User: The target is a bacterial Activator of Hsp90 ATPase homologue 1/2-like C-terminal domain-containing protein.

Target sequence: MQTIYHDLIINVSREKVFEAVSTPQGLNNWWTLHCKGKPGLNEKYNLYFGEGYDWFASLSKFDENEAIEFSMTDAMEEWLPTSFGFILKQENGDRTSVQFYHKNWNEVSQEFRIASYCWANLLRELKQYLEKGIITPFEDRN

Starting nanobody, numbered sequentially along the chain: EVQLVESGGGLVQAGGSLRLSCVASGIDVRNSLLAWYRQPPGNERDWVATIYGPFAIYADSVKGRFTVSRDNAKNTLYLQMNSLEPEDTATYYCWDDRNEIWGQGTLVTVSS

Here is the predicted structure of the unmutated complex.
């Protein structure tokens, strides 16, 4: 089993980071085209990325303002066994250490490598959204 | 048998636009990791763009000008090329990563 890891610092409070990665409105600003769901352990999310890419996950970890994990329940074959999540630590001031992971990949496939690159780009969009209020149109994200 | 057939190449003036098509058989473009490459005259093949599920990534030289997309009903991958430059002149190929299959290529010539 293989895991994608990305660490970054976002210069806002962890509450703001947690809202952006846990709520449908937040996810729509940097990742999904349209999201439905609500924050809470075992809550179900619909993660919609356009025609043919209507994915679903449930929250397998939820520690408010500290950690959240999405376990895929309906997605492309390579994603189905996987989970992704965020671990947040408050740093000095309005500054959050963000540890991102996407675990349970079968192997370091080309799909794994592409996902890792795309996650890095999306996490930069998350940072720009939270720090500067920049919302990149869905078609331009990556 | 997996097969990829590119089309849509031609002569276009700098600043113009062109859309390339890659019709696939033997695979489902919805569930495939597919890419566009190009080979400028006298040079090696260069990566242009990759599409996987809802994700698309681009080489720096084409980012903002080129867009990959697909039509799942037609099992076809597209490359929309805007703001074309003479340096974009190349034979363009589509590539299926899992089966390691290339198409035959389609020539794009961008004139000054």
């Amino acid at each position: 089993m293989q895991t994608i890891y990305h660490d970054l610092i976002i210069n806002v409070s962890r509450e703001k980071v947690f809202e952006a990665v846990s709520t449908p409105q937040g996810l729509n600003n940097w990742w999904t085209l349209h999201c439905k769901g609500k924050p809470g352990l075992n809550e179900k999310y619909n993660l919609y990325f356009g025609e043919g890419y209507d994915w679903f996950a449930s929250l397998s970890k939820f520690d408010e303002n500290e950690a959240i994990e999405f376990s895929m329940t309906d997605a492309m074959e390579e994603w189905l066994p996987t989970s992704f999540g965020f671990i947040l630590k408050q740093e000095n001031g309005d500054r959050t250490s963000v540890q991102f992971y996407h675990k349970n990949w079968n192997e370091v496939s080309q799909e794994f490598r592409i996902a890792s690159y795309c996650w890095a780009n999306l996490l930069r969009e998350l940072k720009q959204y939270l720090e500067k209020g920049i919302i990149t149109p869905f078609e331009d994200r990556n | 048998e997996v097969q990829l057939v590119e089309s849509g190449g031609g002569l276009v003036q700098a600043g113009g636009s062109l859309r390339l098509s890659c019709v696939a058989s033997g695979i489902d473009v919805r569930n495939s990791l597919l890419a566009w490459y190009r080979q400028p005259p006298g040079n090696e093949r260069d990566w242009v763009a990759t599409i996987y599920g809802p994700f698309a990534i681009y080489a720096d030289s084409v980012k903002g000008r080129f867009t990959v997309s697909r039509d799942n009903a037609k099992n076809t991958l597209y490359l929309q090329m805007n703001s074309l430059e003479p340096e974009d002149t190349a034979t363009y190929y589509c590539w299926d990563d899992r089966n390691e299959i290339w198409g035959q290529g389609t020539l794009v010539t961008v004139s000054s």

Reply: All structures and binding changes here are computed predictions, with no measurement to confirm them.

User: Do the binder swaps Y52R and F55Y together sacrifice binding strength?

Reply: Yes, predicted strength falls sharply. In the incumbent, these CDR2 residues cover a largely nonpolar surface: Y52 lies against target M76, W79, E111 and I114 and hydrogen-bonds to E78, while binder F55 meets target W79 and C118. The variant cannot be placed reliably. Adding a charge and a hydroxyl here may be costly, but neither swap can be blamed alone.

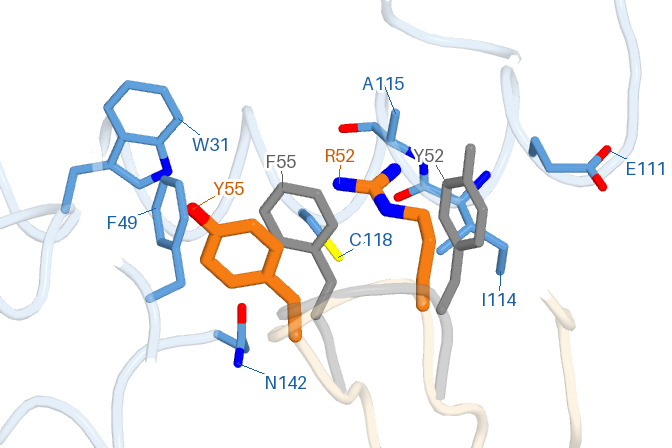
Y52R and F55Y overlaid on the incumbent's pose near target E111, I114 and C118, with old side chains gray, new ones orange and target residues blue. Only one of the repeated predictions is pictured each time, with dashes for its possible hydrogen bonds; the text goes by what most predictions agree on, which may be fewer bonds.

User: Does P54T with R98S leave binding unchanged?

Reply: No, predicted binding goes down. Binder T54 keeps proline's contacts with target F49, Y53 and W55, but brings a polar group to those rings. In CDR3, S98 only grazes target E111, where arginine forms salt bridges with both E78 and E111. Either change could account for the drop.

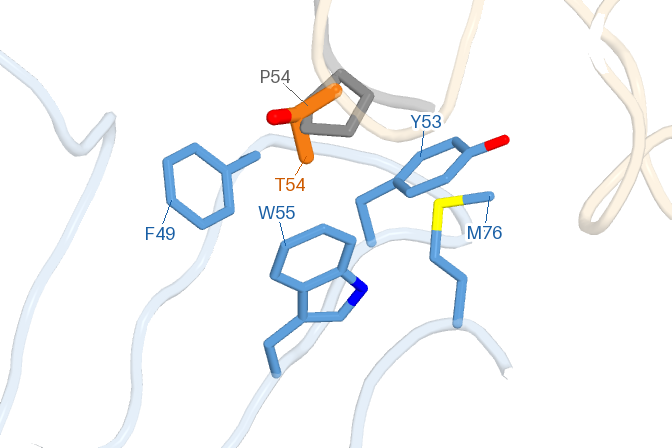
P54T beside target F49, Y53 and W55.

User: Can you tell me whether R30Q with P54W makes a weaker binder?

Reply: Yes, it is predicted to be weaker. In CDR1, Q30 retains the backbone hydrogen bond to target Y53 and adds a bond to G52. Binder W54 reaches target W31 and F138 but leaves Y53, and binder Y52 loses contact with target I114. Tryptophan's bulk may disturb the loop, although this trial does not separate the swaps.

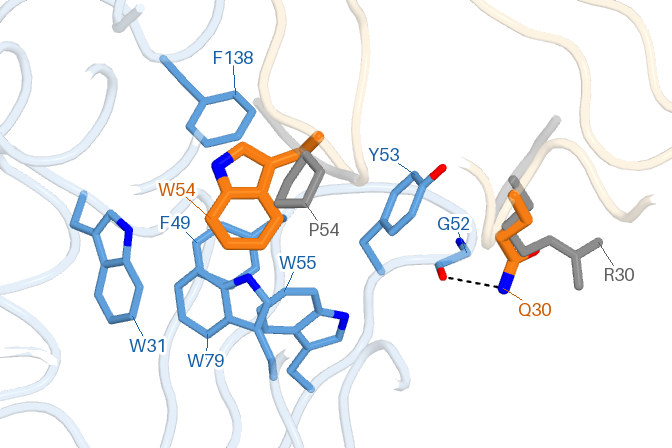
P54W and R30Q among target W31, F49, G52, Y53 and F138.

User: I'm deciding whether to order R98Q. Does it bind better or worse than the incumbent?

Reply: Neither; predicted binding is about the same, so the incumbent stays. Glutamine gives up the salt bridges to target E78 and E111 and finds no lasting replacement. Those bridges seem to add little, perhaps because water competes for the charges. That casts suspicion on P54T in the earlier pair, though serine need not behave like glutamine.

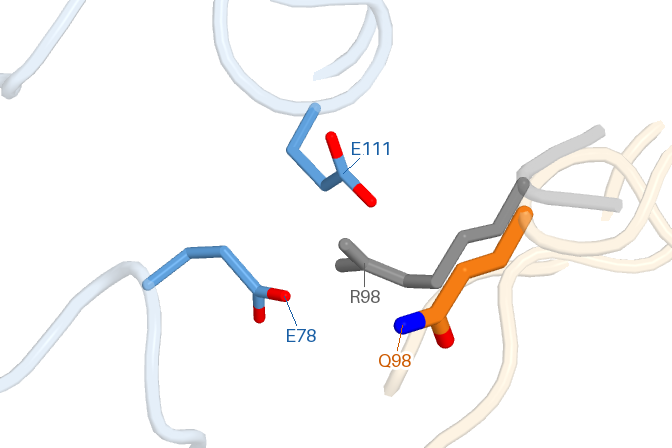
R98Q near target E78 and E111.

User: If we swap in Y52F, does the binder hold onto the target any differently?

Reply: Yes, it is predicted to lose much of its hold. Phenylalanine keeps the ring but lacks the hydroxyl, and no dependable bound arrangement emerges. The likely inference is that tyrosine's hydrogen bond to target E78 helps anchor CDR2.

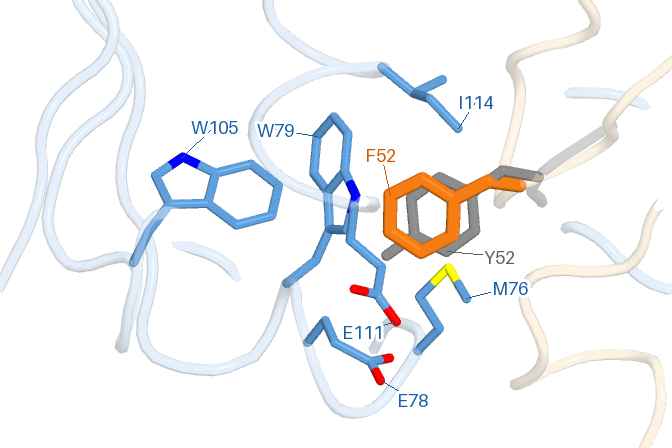
Y52F amid target M76, E78, W79 and I114.

User: Characterise the binding outcome of A56G with D97Y.

Reply: Computed binding is essentially unchanged, and neither swap is kept. Binder position 56 only skims the target around N142 either way. Binder D97 rests against target Q110, whereas Y97 has no stable partner. Elsewhere, binder L33 gains target I114 and binder Y58 gains target N142, without a net benefit.

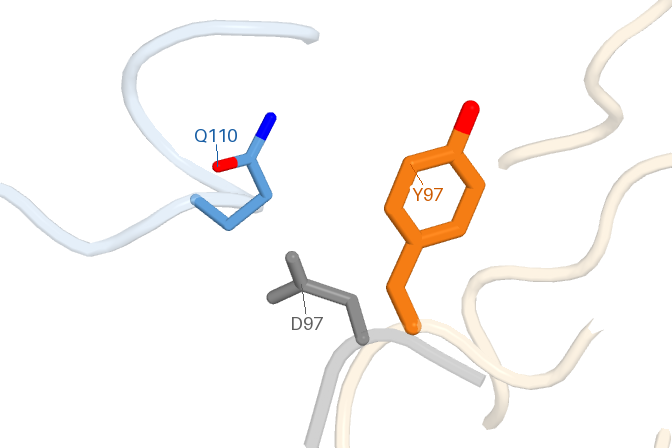
D97Y beside target Q110.

User: Does I57M sacrifice binding strength?

Reply: Yes, modelled strength declines. Binder I57 sits against target Y117; methionine keeps that contact and adds target I114, as does binder L33. These added contacts do not explain the loss. Possibly the stiffer, branched isoleucine fits better than a flexible chain.

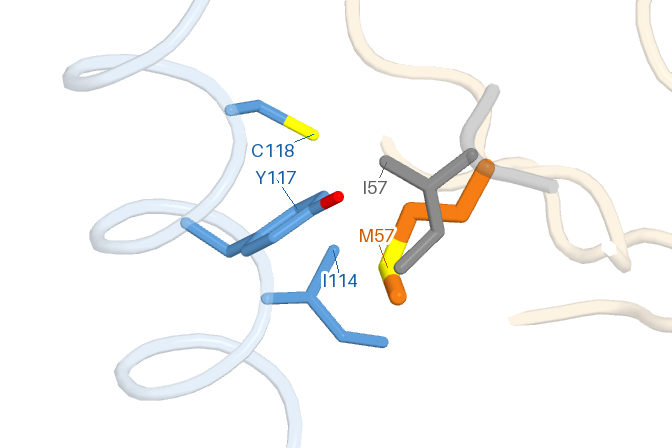
I57M with target I114, Y117 and C118.

User: Does I57K leave binding unchanged?

Reply: No, predicted binding goes down steeply. Lysine brings a charge to where isoleucine meets the ring of target Y117, and the variant has no trustworthy placement. Like methionine it is flexible and unbranched, and the cost of partly burying its charge may explain the larger loss.

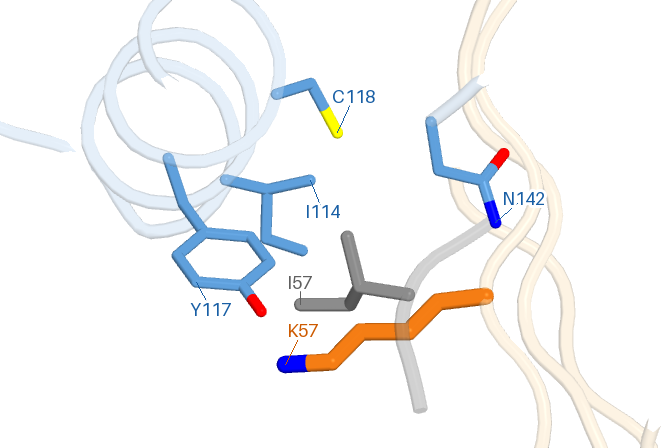
I57K near target I114, Y117 and N142.

User: I was wondering whether R30F makes this a weaker binder.

Reply: It is predicted to be stronger, in fact, and becomes the incumbent. Binder F30 preserves arginine's packing and backbone hydrogen bond with target Y53 while also reaching M76, a good nonpolar partner for a ring. Binder N31 gains a hydrogen bond to the backbone of target E77, and binder P54 and F55 pick up target W79 and A115, respectively. The benefit may come from the ring itself or from better seating of both loops.

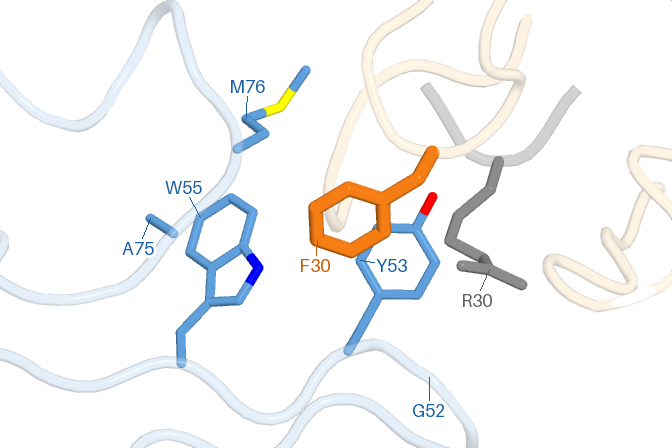
R30F beside target Y53, W55 and M76.

User: I'm considering ordering F30E with P54I. Does it bind better or worse than the new incumbent?

Reply: Better; predicted binding improves, and both swaps are carried forward. In the F30 design, binder P54 touches target F49, W55 and W79, while I54 nestles among target W31, F49, Y53 and W55. Binder E30 gives up target Y53 and merely brushes M76. Binder Y52 also loses target W79, and binder F55 loses target L122. Isoleucine filling the aromatic cluster plausibly outweighs these losses, but neither swap is tested alone.

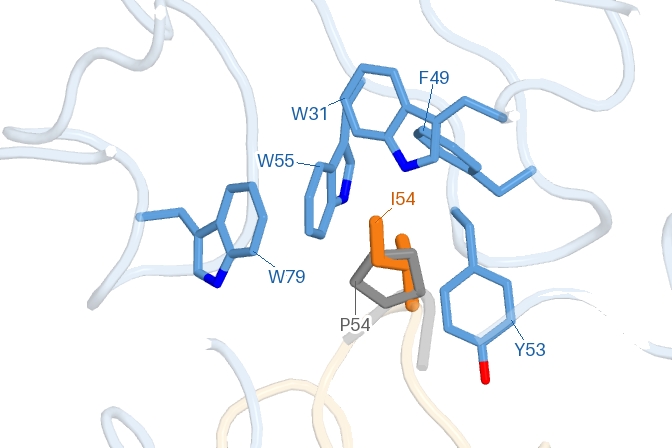
P54I among target W31, F49, Y53, W55 and W79.

User: With I51V swapped in, does the binder hold on any differently?

Reply: Not really; the expected hold is much as before, and the incumbent keeps I51. Neither side chain makes sustained contact with the target, which is probably why trimming one carbon matters little.

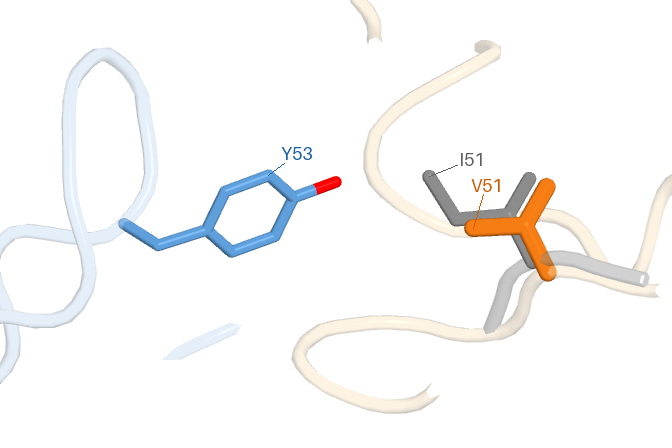
I51V with target Y53.

User: Characterise the binding outcome of F55E with R98T.

Reply: Predicted binding is severely impaired. In the incumbent, binder F55 lies among target W79, A115, C118 and W119, and binder R98 pairs with target E111. The variant yields no reliable complex. Since R98Q is tolerated in an earlier trial, glutamate's charge in that hydrophobic patch is the likelier cause, though threonine may contribute.

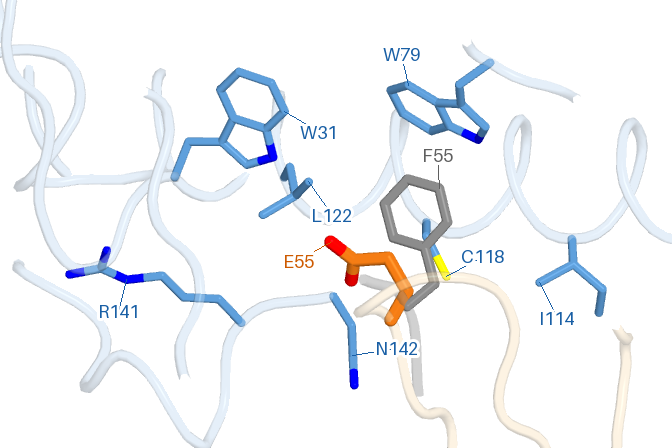
F55E overlaid on the incumbent's pose near target W79, C118 and L122.

User: Does L33P with Y58K sacrifice binding strength?

Reply: Yes, a great deal of predicted strength is lost. Binder L33 touches target Q110 and E111, while proline reaches only Q110, and binder N31 stops packing against target E77. Binder position 58 has no persistent target contact before or after. Proline removes a backbone hydrogen-bond donor and may distort the end of CDR1, but an indirect effect of Y58K remains possible.

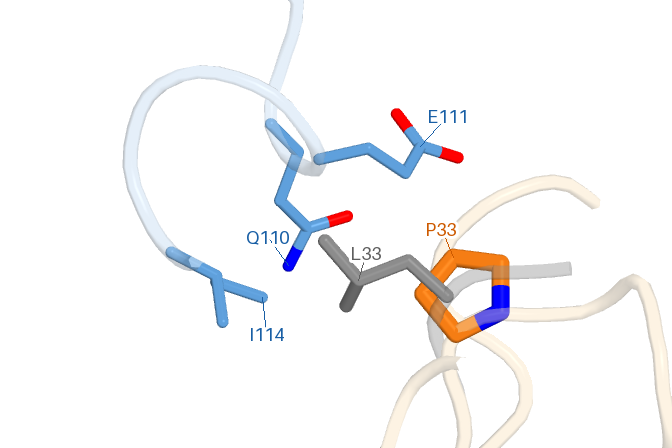
L33P beside target Q110, E111 and I114.

User: Does Y52V leave binding unchanged?

Reply: No, computed binding goes down. Binder Y52 now contacts target M76, W105 and E111 and hydrogen-bonds to E78. Valine keeps M76 and E111 and adds I114, but loses W105 and the hydrogen bond; binder D97 also leaves target Q110. As with Y52F, nonpolar packing seems unable to replace the hydroxyl. The contacts do not explain why valine's setback is milder.

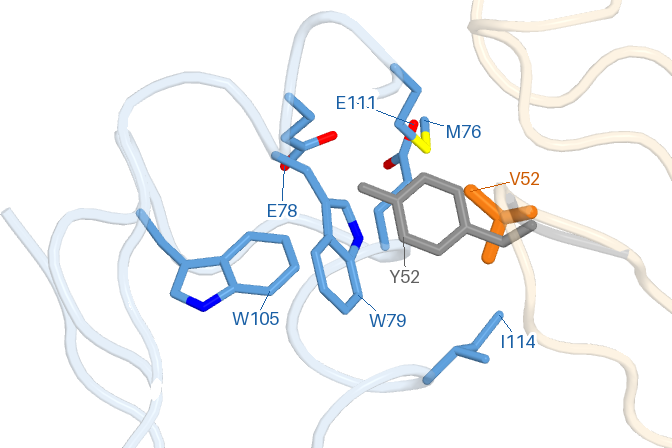
Y52V amid target M76, E78, W105, E111 and I114.

User: Can you tell me if I51S with Y52L makes a weaker binder?

Reply: Yes, a far weaker one in the predictions. Binder L52 touches target E111 and I114, giving up M76, W105 and the bond to E78. Binder D97 loses target Q110, and binder R98 loses its salt bridge to target E111. Position 51 of the binder still has no firm target contact, though serine there might loosen the support beneath CDR2. The loss fits the other Y52 swaps, but cannot be assigned to leucine alone.

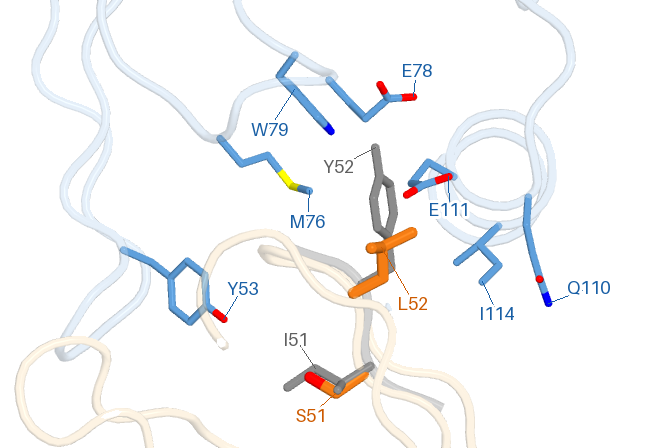
Y52L and I51S near target M76, E78, E111 and I114.

User: Which design is best overall?

Reply: The one carrying R30E and P54I relative to the start, reached by way of R30F. It is predicted to bind far better than the starting nanobody, with a confidently modelled interface.

Final sequence: EVQLVESGGGLVQAGGSLRLSCVASGIDVENSLLAWYRQPPGNERDWVATIYGIFAIYADSVKGRFTVSRDNAKNTLYLQMNSLEPEDTATYYCWDDRNEIWGQGTLVTVSS

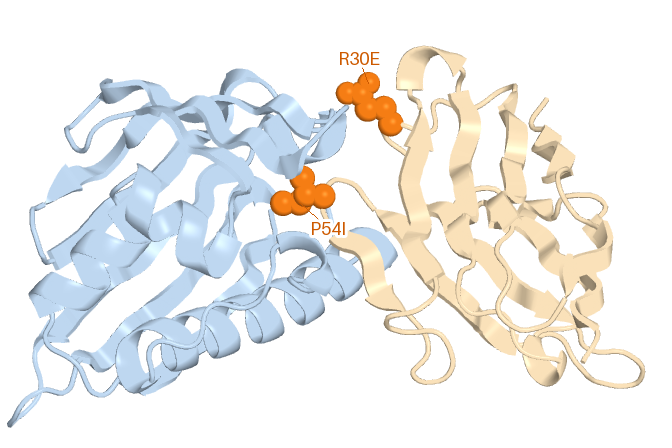
The whole final complex, with the target pale blue, the binder pale orange and the side chains from R30E and P54I as orange spheres.

User: What does this target want from a binder?

Reply: The predictions favor an interface carried by CDR2. That means tyrosine at binder position 52, bonding to target E78; isoleucine at 54, against target W31, F49, Y53 and W55; phenylalanine at 55, against target W79, A115, C118 and W119; and isoleucine at 57, on target Y117. The evidence for 54 and 55 comes only from paired swaps.

Other binder positions allow more freedom: both phenylalanine and glutamate at 30 appear in improved designs, and R98Q, I51V and A56G with D97Y are about neutral. The predictions argue against replacing binder Y52, even with phenylalanine, and against methionine or lysine at 57. More tentatively, they disfavor threonine or tryptophan at 54, added polarity at 55 and proline at 33.